# A helical minibinder against a Stenotrophomonas ABC transporter ATPase

The starting design was an 80-residue minibinder that laid its second and third helices across a loop-rich surface of its target, a multidrug ABC transporter ATPase from Stenotrophomonas. All structures and binding outcomes described here were computed, and none came from an assay.

Target sequence: MRPTLLLLPVLASATPAAHAQQCTDAIAVIEHAYAVRPGTVLPDRAGWRRAPQAGTCRVWPAHPELTLLAVPVWNDRDSLPDAPDGDLELMVIDTASATPRAWSVLRGAVDSDAVRFDGVALDTARYRLDDAHWTFGVRTRFTGASSPNPYSETRLRLIAYTPGHLQVLTQPISVDIAQGEWDTRCAGEFQTTTRTLEVGAPRPPGFADLIVRERQVARRSAVRGETCVDSDAPAVQRSYRLRHDGRAYPFLDALSPY

Starting binder sequence: DILKKFKEDGGDDGNSEKNKRKYFFLKQFMRFFQLLRERNGGKLSEEDYELFKDEWEEHFRPFFSDRFVRHFEEFMEKHR

A model of the two together, with the target as the first chain:
């Protein structure tokens, strides 16, 4: 009889399992990446404060050797306690080592005013815009606190990755907007806008066109007798074609509520 | 026109995008003002004035310059 030497690998399997659950603890992943980065990568700025607790992390499903980080950085000089202003720092790291592979700063991307920054998400849909870049989206959400003026918005930016470089492809595109003005009892007007992106035909050596499909629904509420009556207008649909000019996709005023 | 006054001051921020956002939300807030007047025959009731003032103070006032705040609060008092 030989004693079985299958003593379970004690503690070593916990380390690989914790590593394989990357982004389960987004704050820990973010804090580690910033702690071990070279000082030239997203340097500290006087008067600015990173907020890992408001950041996000995602292993890139199409490129699982890479992990995406997005981290708000507050401007302490101008920020209100409940409505922070700031930038969004982006970092692409090696999933295994946390080594930075590319980074960028989206300036003003989390600025708050009457409508405040409410969250960030990494959009890893397959934006196949060309053969030379891997593209992901960054979604920033904003919410208003005013009851008579309900407001929410999601803004999308597309970011192209190559080793050592992030290229911002778009100005912010508002992809979900819900807005209204009402008297807090009945009378008012409300609108929702949804925009989706489609990738046009390939245009080598350049980026493909982006096609933005827009749907808007408007509602009016009014007092009729002693009741509050809603009426919906027919949905309005529009399309926009954005052509990359060699530097970026164009900004269209129609794609911003401002 | 309080919206025109905001625009004439070039906004109250050096950031063009922030000024566009401020102007948009000020327009939305002025729609609320108009709806309150419409339900009172073109006037604000005392109750509705207090509602409008409370919303201004809690959700809009902190984001504007002291100069614009003075203009807006003069506007509010004029329409009390």
């Amino acid at each position: 009889m030989r004693p079985t030497l299958l003593l379970l690998p004690v503690l070593a399997s916990a380390t690989p399992a914790a590593h394989a659950q990357q982004c389960t603890d987004a704050i820990a992943v973010i804090e580690h990446a910033y702690a071990v980065r070279p000082g030239t990568v997203l340097p500290d700025r006087a008067g600015w404060r990173r907020a890992p607790q408001a950041g996000t992390c995602r292993v890139w499903p199409a490129h699982p050797e890479l992990t995406l980080l997005a981290v708000p950085v507050w401007n302490d000089r101008d920020s209100l306690p409940d409505a922070p202003d700031g930038d969004l720092e982006l970092m692409v790291i090696d999933t295994a080592s946390a080594t930075p592979r590319a980074w960028s700063v989206l300036r003003g991307a989390v600025d708050s005013d009457a409508v405040r920054f409410d969250g960030v998400a990494l959009d890893t849909a397959r934006y196949r815009l060309d053969d030379a870049h891997w593209t992901f989206g960054v979604r920033t959400r904003f919410t208003g606190a005013s009851s008579p003026n309900p407001y929410s918005e999601t803004r999308l930016r597309l970011i192209a990755y190559t080793p050592g470089h992030l290229q911002v492809l778009t100005q912010p595109i508002s992809v979900d907007i819900a807005q209204g003005e009402w008297d807090t009892r009945c009378a008012g007007e409300f609108q929702t806008t949804t925009r989706t992106l489609e990738v046009g035909a390939p245009r080598p050596p350049g980026f493909a066109d982006l096609i933005v499909r827009e749907r808007q629904v408007a509602r009016r509420s009014a007092v009729r007798g002693e009741t509050c009556v809603d009426s919906d207008a027919p949905a309005v649909q529009r399309s926009y074609r954005l052509r990359h000019d060699g530097r970026a996709y164009p900004f269209l005023d129609a794609l911003s509520p401002y | 026109d309080i919206l025109k006054k905001f625009k004439e001051d070039g906004g109250d921020d050096g950031n063009s995008e922030k000024n566009k956002r401020k102007y948009f939300f000020l327009k939305q807030f002025m729609r609320f003002f108009q709806l309150l007047r419409e339900r009172n025959g073109g006037k604000l009731s005392e109750e509705d004035y207090e509602l409008f003032k409370d919303e201004w103070e809690e959700h809009f006032r902190p984001f504007f310059s002291d100069r614009f705040v003075r203009h807006f609060e003069e506007f509010m008092e004029k329409h009390r």

Helix 2 ran from the target's acidic Asp85 and Asp113, past Tyr151, to the stretch from Glu181 to Glu189. Helix 3 covered target Leu80, Ala114 and the loop around Ser146. Each new design was made from, and compared with, the best so far, here called the working design.

## The charged and aromatic face of helix 2

The first design combined K18R and R31A. Binder Lys18 had formed a salt bridge with target Asp85, while Arg31 had rested on target Glu181 and paired with Glu189. Predicted affinity was essentially unchanged, and the starting design was retained. Arg18 reached target Asp111 and the Ser112 backbone as well as Asp85, whereas Ala31 gave up the salt bridge. A gain at one site may have offset a loss at the other.

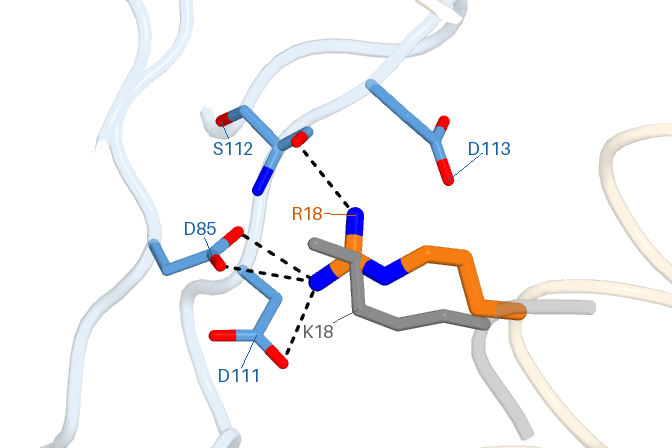
K18R near target Asp85, Asp111 and Ser112, with the old side chain in gray, the new one in orange and target residues in blue. In every panel, a dashed line is a polar contact in that particular model; some don't hold up in repeat predictions, and the text doesn't count them.

E17D and R31Y altered binder Glu17, which only grazed target Tyr258, and the same Arg31. Predicted affinity decreased, so neither was kept. Asp17 made no lasting contact, and Tyr31 lay against target Glu181 without pairing with Glu189. The lost charge pair, with nothing to compensate, was a plausible cause.

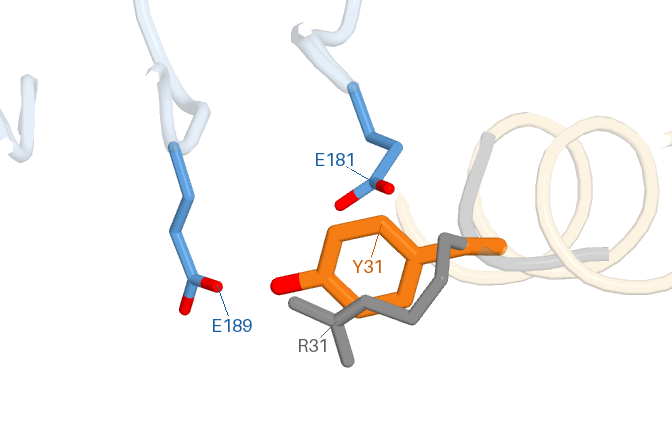
R31Y beside target Glu181 and Glu189.

Next, K18P replaced the partner of target Asp85, and F32E replaced a ring lying on target Pro148 and Asp183. A large decrease in predicted affinity ruled out the pair. The binder could not be placed reliably, so its contacts offered no explanation. Proline can disrupt a helix, and glutamate might be repelled by Asp183.

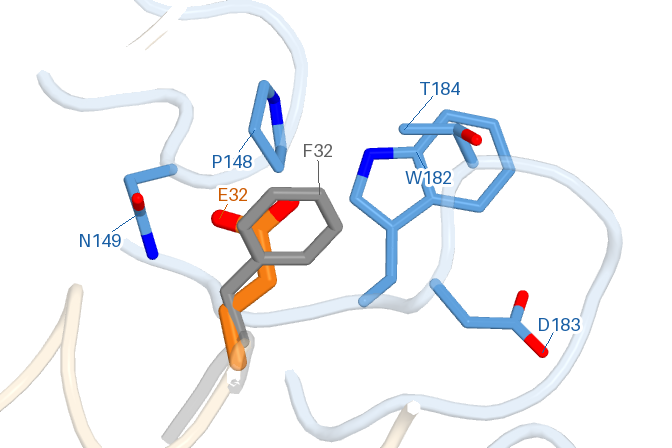
F32E, overlaid on the working design's pose, with target Pro148, Asp183 and Thr184.

F24H changed a binder ring nestled among target Tyr151, Pro257 and Tyr258, while R31F changed the partner of target Glu189. This design decreased predicted affinity and was set aside. His24 hydrogen-bonded to target Gln179 but retained only Tyr258 of its former neighbours, and Phe31 touched both glutamates without complementing their charge. Poorer packing and the missing salt bridge could both have contributed.

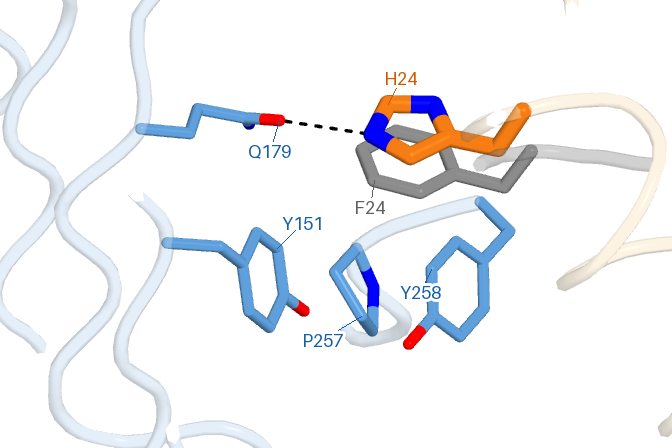
F24H among target Tyr151, Gln179, Pro257 and Tyr258.

## The centre of the interface and its flanks

Q28R was paired with P62K. Binder Gln28 had hydrogen-bonded to target Glu181 and made a backbone hydrogen bond with Asn149, and Pro62 had scarcely reached target Leu80. Predicted affinity increased, and both substitutions entered the working design.

Arg28 formed a salt bridge with target Glu181, hydrogen-bonded to the backbones of Asn149, Pro150 and Gly180, and lay against Tyr151. Arginine's long reach and spread of donors seemed well suited to an acid surrounded by backbone carbonyls. Lys62, however, also gained contacts, leaning on target Leu80 and pairing with Asp82 despite the nearby positive Arg116, so the credit could not be divided.

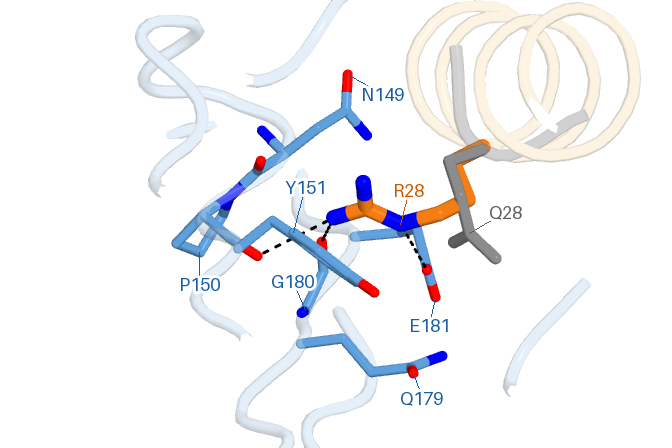
Q28R with target Asn149, Pro150, Tyr151, Gly180 and Glu181.

R31Q and R39F came next. Binder Arg31 had paired with target Glu189, and Arg39 had held target Asp183 by both charge and backbone while lying against Arg185. With these substitutions predicted affinity decreased, and the arginines stayed. Gln31 merely rested on target Glu181, and Phe39 hardly met Asp183, suggesting that this acidic stretch favored positive partners.

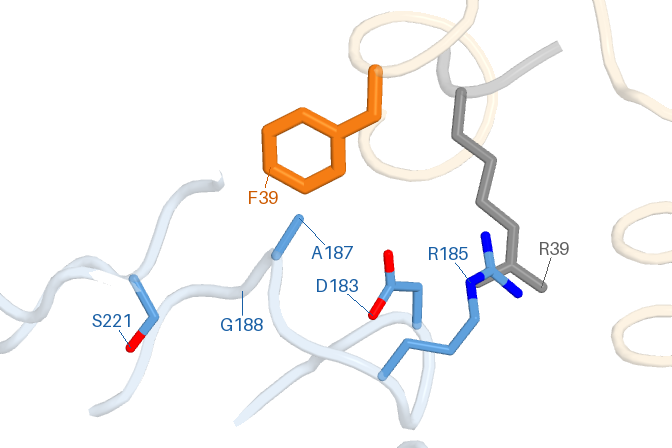
R39F near target Asp183 and Arg185.

## Around target Asp113 and Ala114

In another design, F25N replaced a ring touching target Ala114, Val115, Tyr151 and Tyr258, and E55Q neutralized a glutamate that hydrogen-bonded to target Ser146 and rested on Pro148. The result was an increase in predicted affinity, and both were carried forward.

Asn25 kept contact with target Ala114 and added a hydrogen bond to Asp113, while Gln55 reproduced the glutamate's contacts. A short polar side chain may have suited the edge of Asp113 better than a bulky ring, although this design alone could not separate the two substitutions.

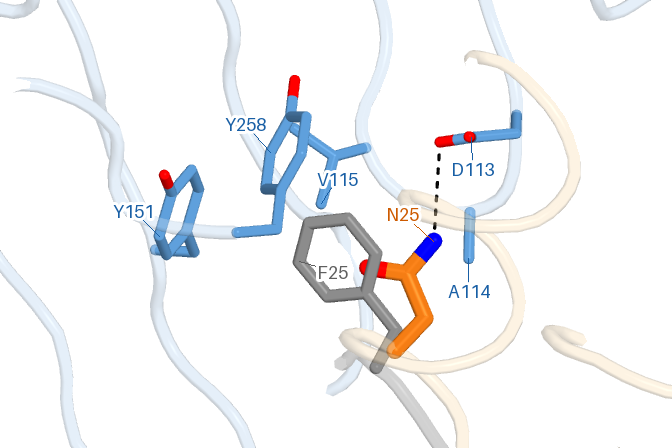
F25N with target Asp113, Ala114, Val115, Tyr151 and Tyr258.

N25M then changed this new partner of target Asp113, accompanied by R67D at a helix 4 position with no persistent target contact. Predicted affinity decreased, and the working design stood. Met25 touched target Ala114 and Val115 but lacked the hydrogen bond, a likely cost. Asp67 remained out of contact, though its reversed charge could have acted indirectly.

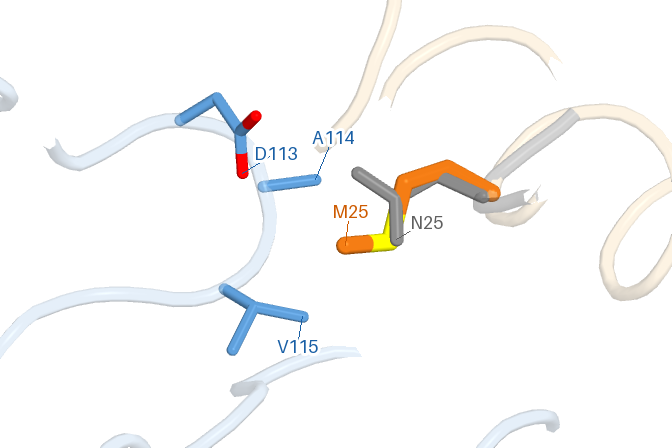
N25M beside target Asp113, Ala114 and Val115.

R21Y and D48G replaced binder Arg21, which bridged target Asp111 and Asp113 and lay on Tyr258, and Asp48, which brushed target Arg185. Predicted affinity decreased sharply, and both were discarded. No dependable pose emerged to show why. Removing a positive charge from an acidic patch was one possible cause, and loosening helix 3 with glycine was another.

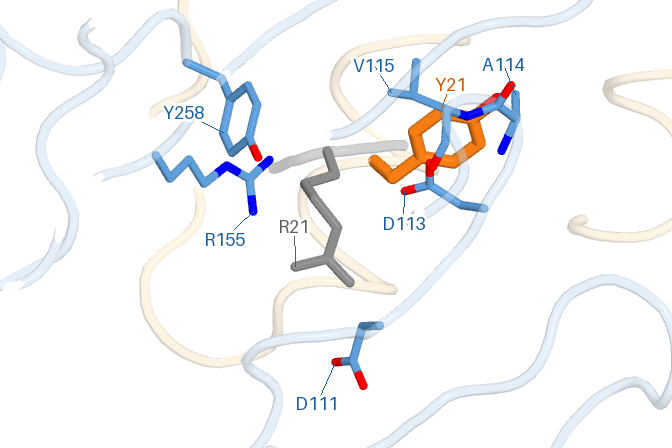
R21Y, overlaid on the working design's pose, with target Asp111, Asp113 and Tyr258.

R31F, at the partner of target Glu189, was tried again with F63M. Binder Phe63 had covered target Leu80, Ala83, Asp113 and Ala114. The pair brought a decrease in predicted affinity and was dropped. Met63 reached only Ala83 and Asp113, and Phe31 again lacked the salt bridge. A flexible chain probably covered the patch less well than a broad ring, but its share of the loss was uncertain.

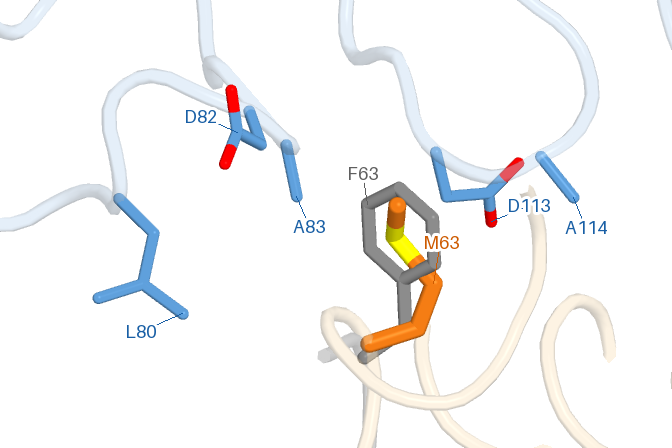
F63M among target Leu80, Ala83, Asp113 and Ala114.

## The loops bearing target Pro148 and Trp182

S16P altered a binder residue without a stable target contact, and Q55E restored the glutamate facing target Ser146 and Pro148. Predicted affinity held about level, leaving the working design as it was. Pro16 stayed clear of the target, and Glu55 made the same contacts as glutamine. This tolerance suggested that F25N had mattered more than E55Q in the earlier gain.

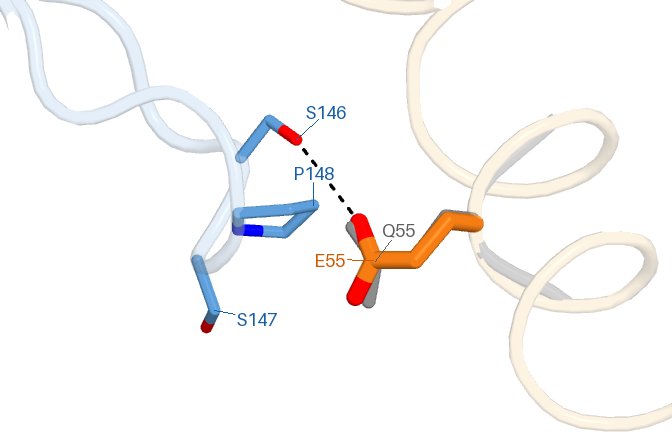
Q55E beside target Ser146, Ser147 and Pro148.

L35F enlarged the binder leucine resting on target Trp182, and E47D shortened the glutamate paired with target Arg185. Here predicted affinity decreased greatly, and neither was adopted. The binder shifted, bringing Phe35 against target Thr170, Gln171, Ala248 and Phe251, while Asp47 had no regular partner and binder Arg28 lost part of its network. The ring may have been too large for the original site, or the aspartate too short.

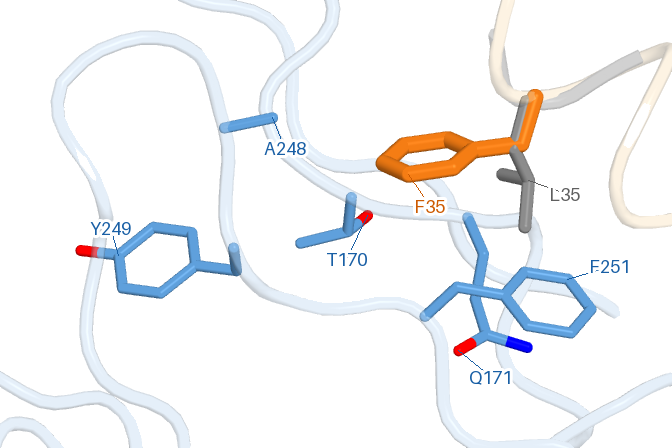
L35F, with the old binder overlaid on the new pose, near target Thr170, Gln171, Ala248 and Phe251.

N25Q lengthened the amide bonded to target Asp113, while F32W enlarged the ring on target Pro148, Asp183 and Thr184. A steep decrease in predicted affinity followed, and the pair was rejected. Gln25 touched target Val115 and lost the hydrogen bond. Trp32 gained one to the backbone of target Trp182, but binder Arg28 lost some contacts with Asn149 and Glu181. The added bulk may have disturbed a close fit, even though both substitutions preserved chemical type.

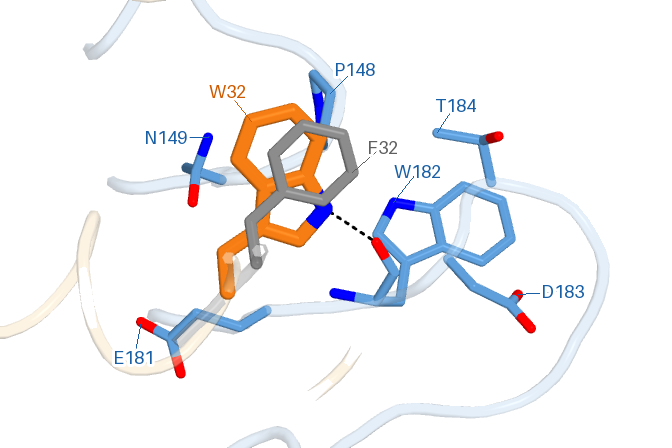
F32W with target Pro148, Asn149, Glu181 and Trp182.

Q55E, facing target Ser146 and Pro148, was also combined with F60Y, at a binder ring lying on target Ala114 and Ser146. There was no appreciable change in predicted affinity, and the substitutions were not retained. Glu55 kept its usual contacts, while Tyr60 preserved the packing and added hydrogen bonds to target Ser146 and Asn149. These perhaps only repaid the cost of removing water from the hydroxyl.

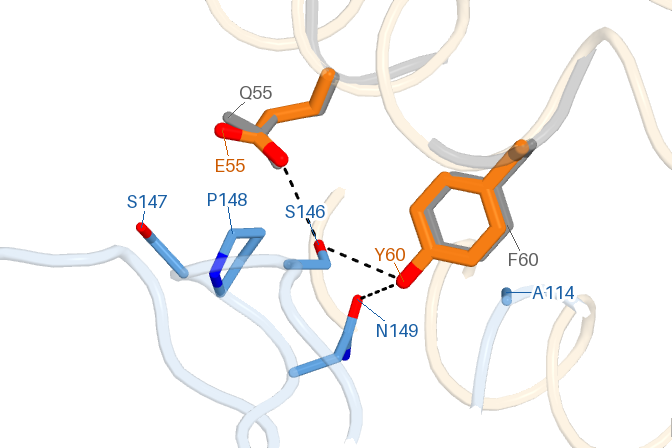
F60Y and Q55E near target Ala114, Ser146, Pro148 and Asn149.

R28Y replaced the arginine linking target Glu181 with the nearby backbone, and F63L replaced the ring spanning target Leu80, Ala83, Asp113 and Ala114. Predicted affinity decreased by a wide margin, and both were left out. Tyr28 contacted only target Asn149, Leu63 lost Leu80 and Ala83, and binder Arg31 lost its salt bridge. Weakened contacts on both helices probably explained the size of the effect.

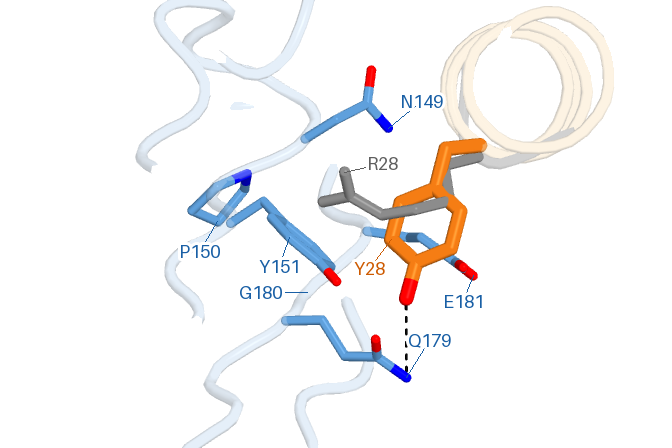
R28Y with target Asn149, Pro150, Tyr151 and Glu181.

## The interface as a whole

The best design overall carried F25N, Q28R, E55Q and P62K. Its interface was modelled with confidence, and its predicted affinity was far above that of the starting design.

Final binder sequence: DILKKFKEDGGDDGNSEKNKRKYFNLKRFMRFFQLLRERNGGKLSEEDYELFKDQWEEHFRKFFSDRFVRHFEEFMEKHR

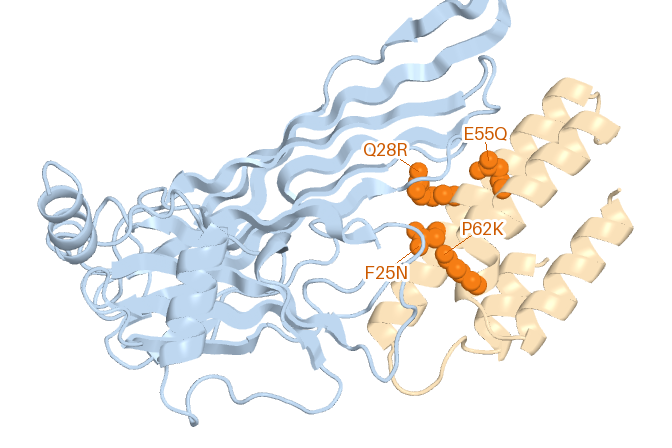
The final complex, with the target in pale blue, the binder in pale orange and the side chains that differ from the start as orange spheres.

The predictions favored a binder that met the target's acids with positive side chains: Lys18 at Asp85, Arg21 at Asp111 and Asp113, Arg28 at Glu181 and the adjacent backbone, Arg39 at Asp183, and Lys62 at Asp82. Binder Arg31 usually seemed useful, although alanine was tolerated alongside K18R. A short amide at binder position 25 suited target Asp113, and binder Glu47 complemented target Arg185. Nonpolar packing came from the binder's Phe24, Phe32, Leu35, Phe60 and Phe63. Position 60 also accepted tyrosine, and position 55 took glutamate or glutamine.

Because substitutions came in pairs, the preferences of individual positions remained inferences. Within that limit, the predictions argued against exchanging the binder's interface arginines for aromatic rings, enlarging residues 32 and 35, lengthening Asn25, giving up phenylalanine at 24 or 63, or placing proline at 18, an acid at 32 or glycine at 48.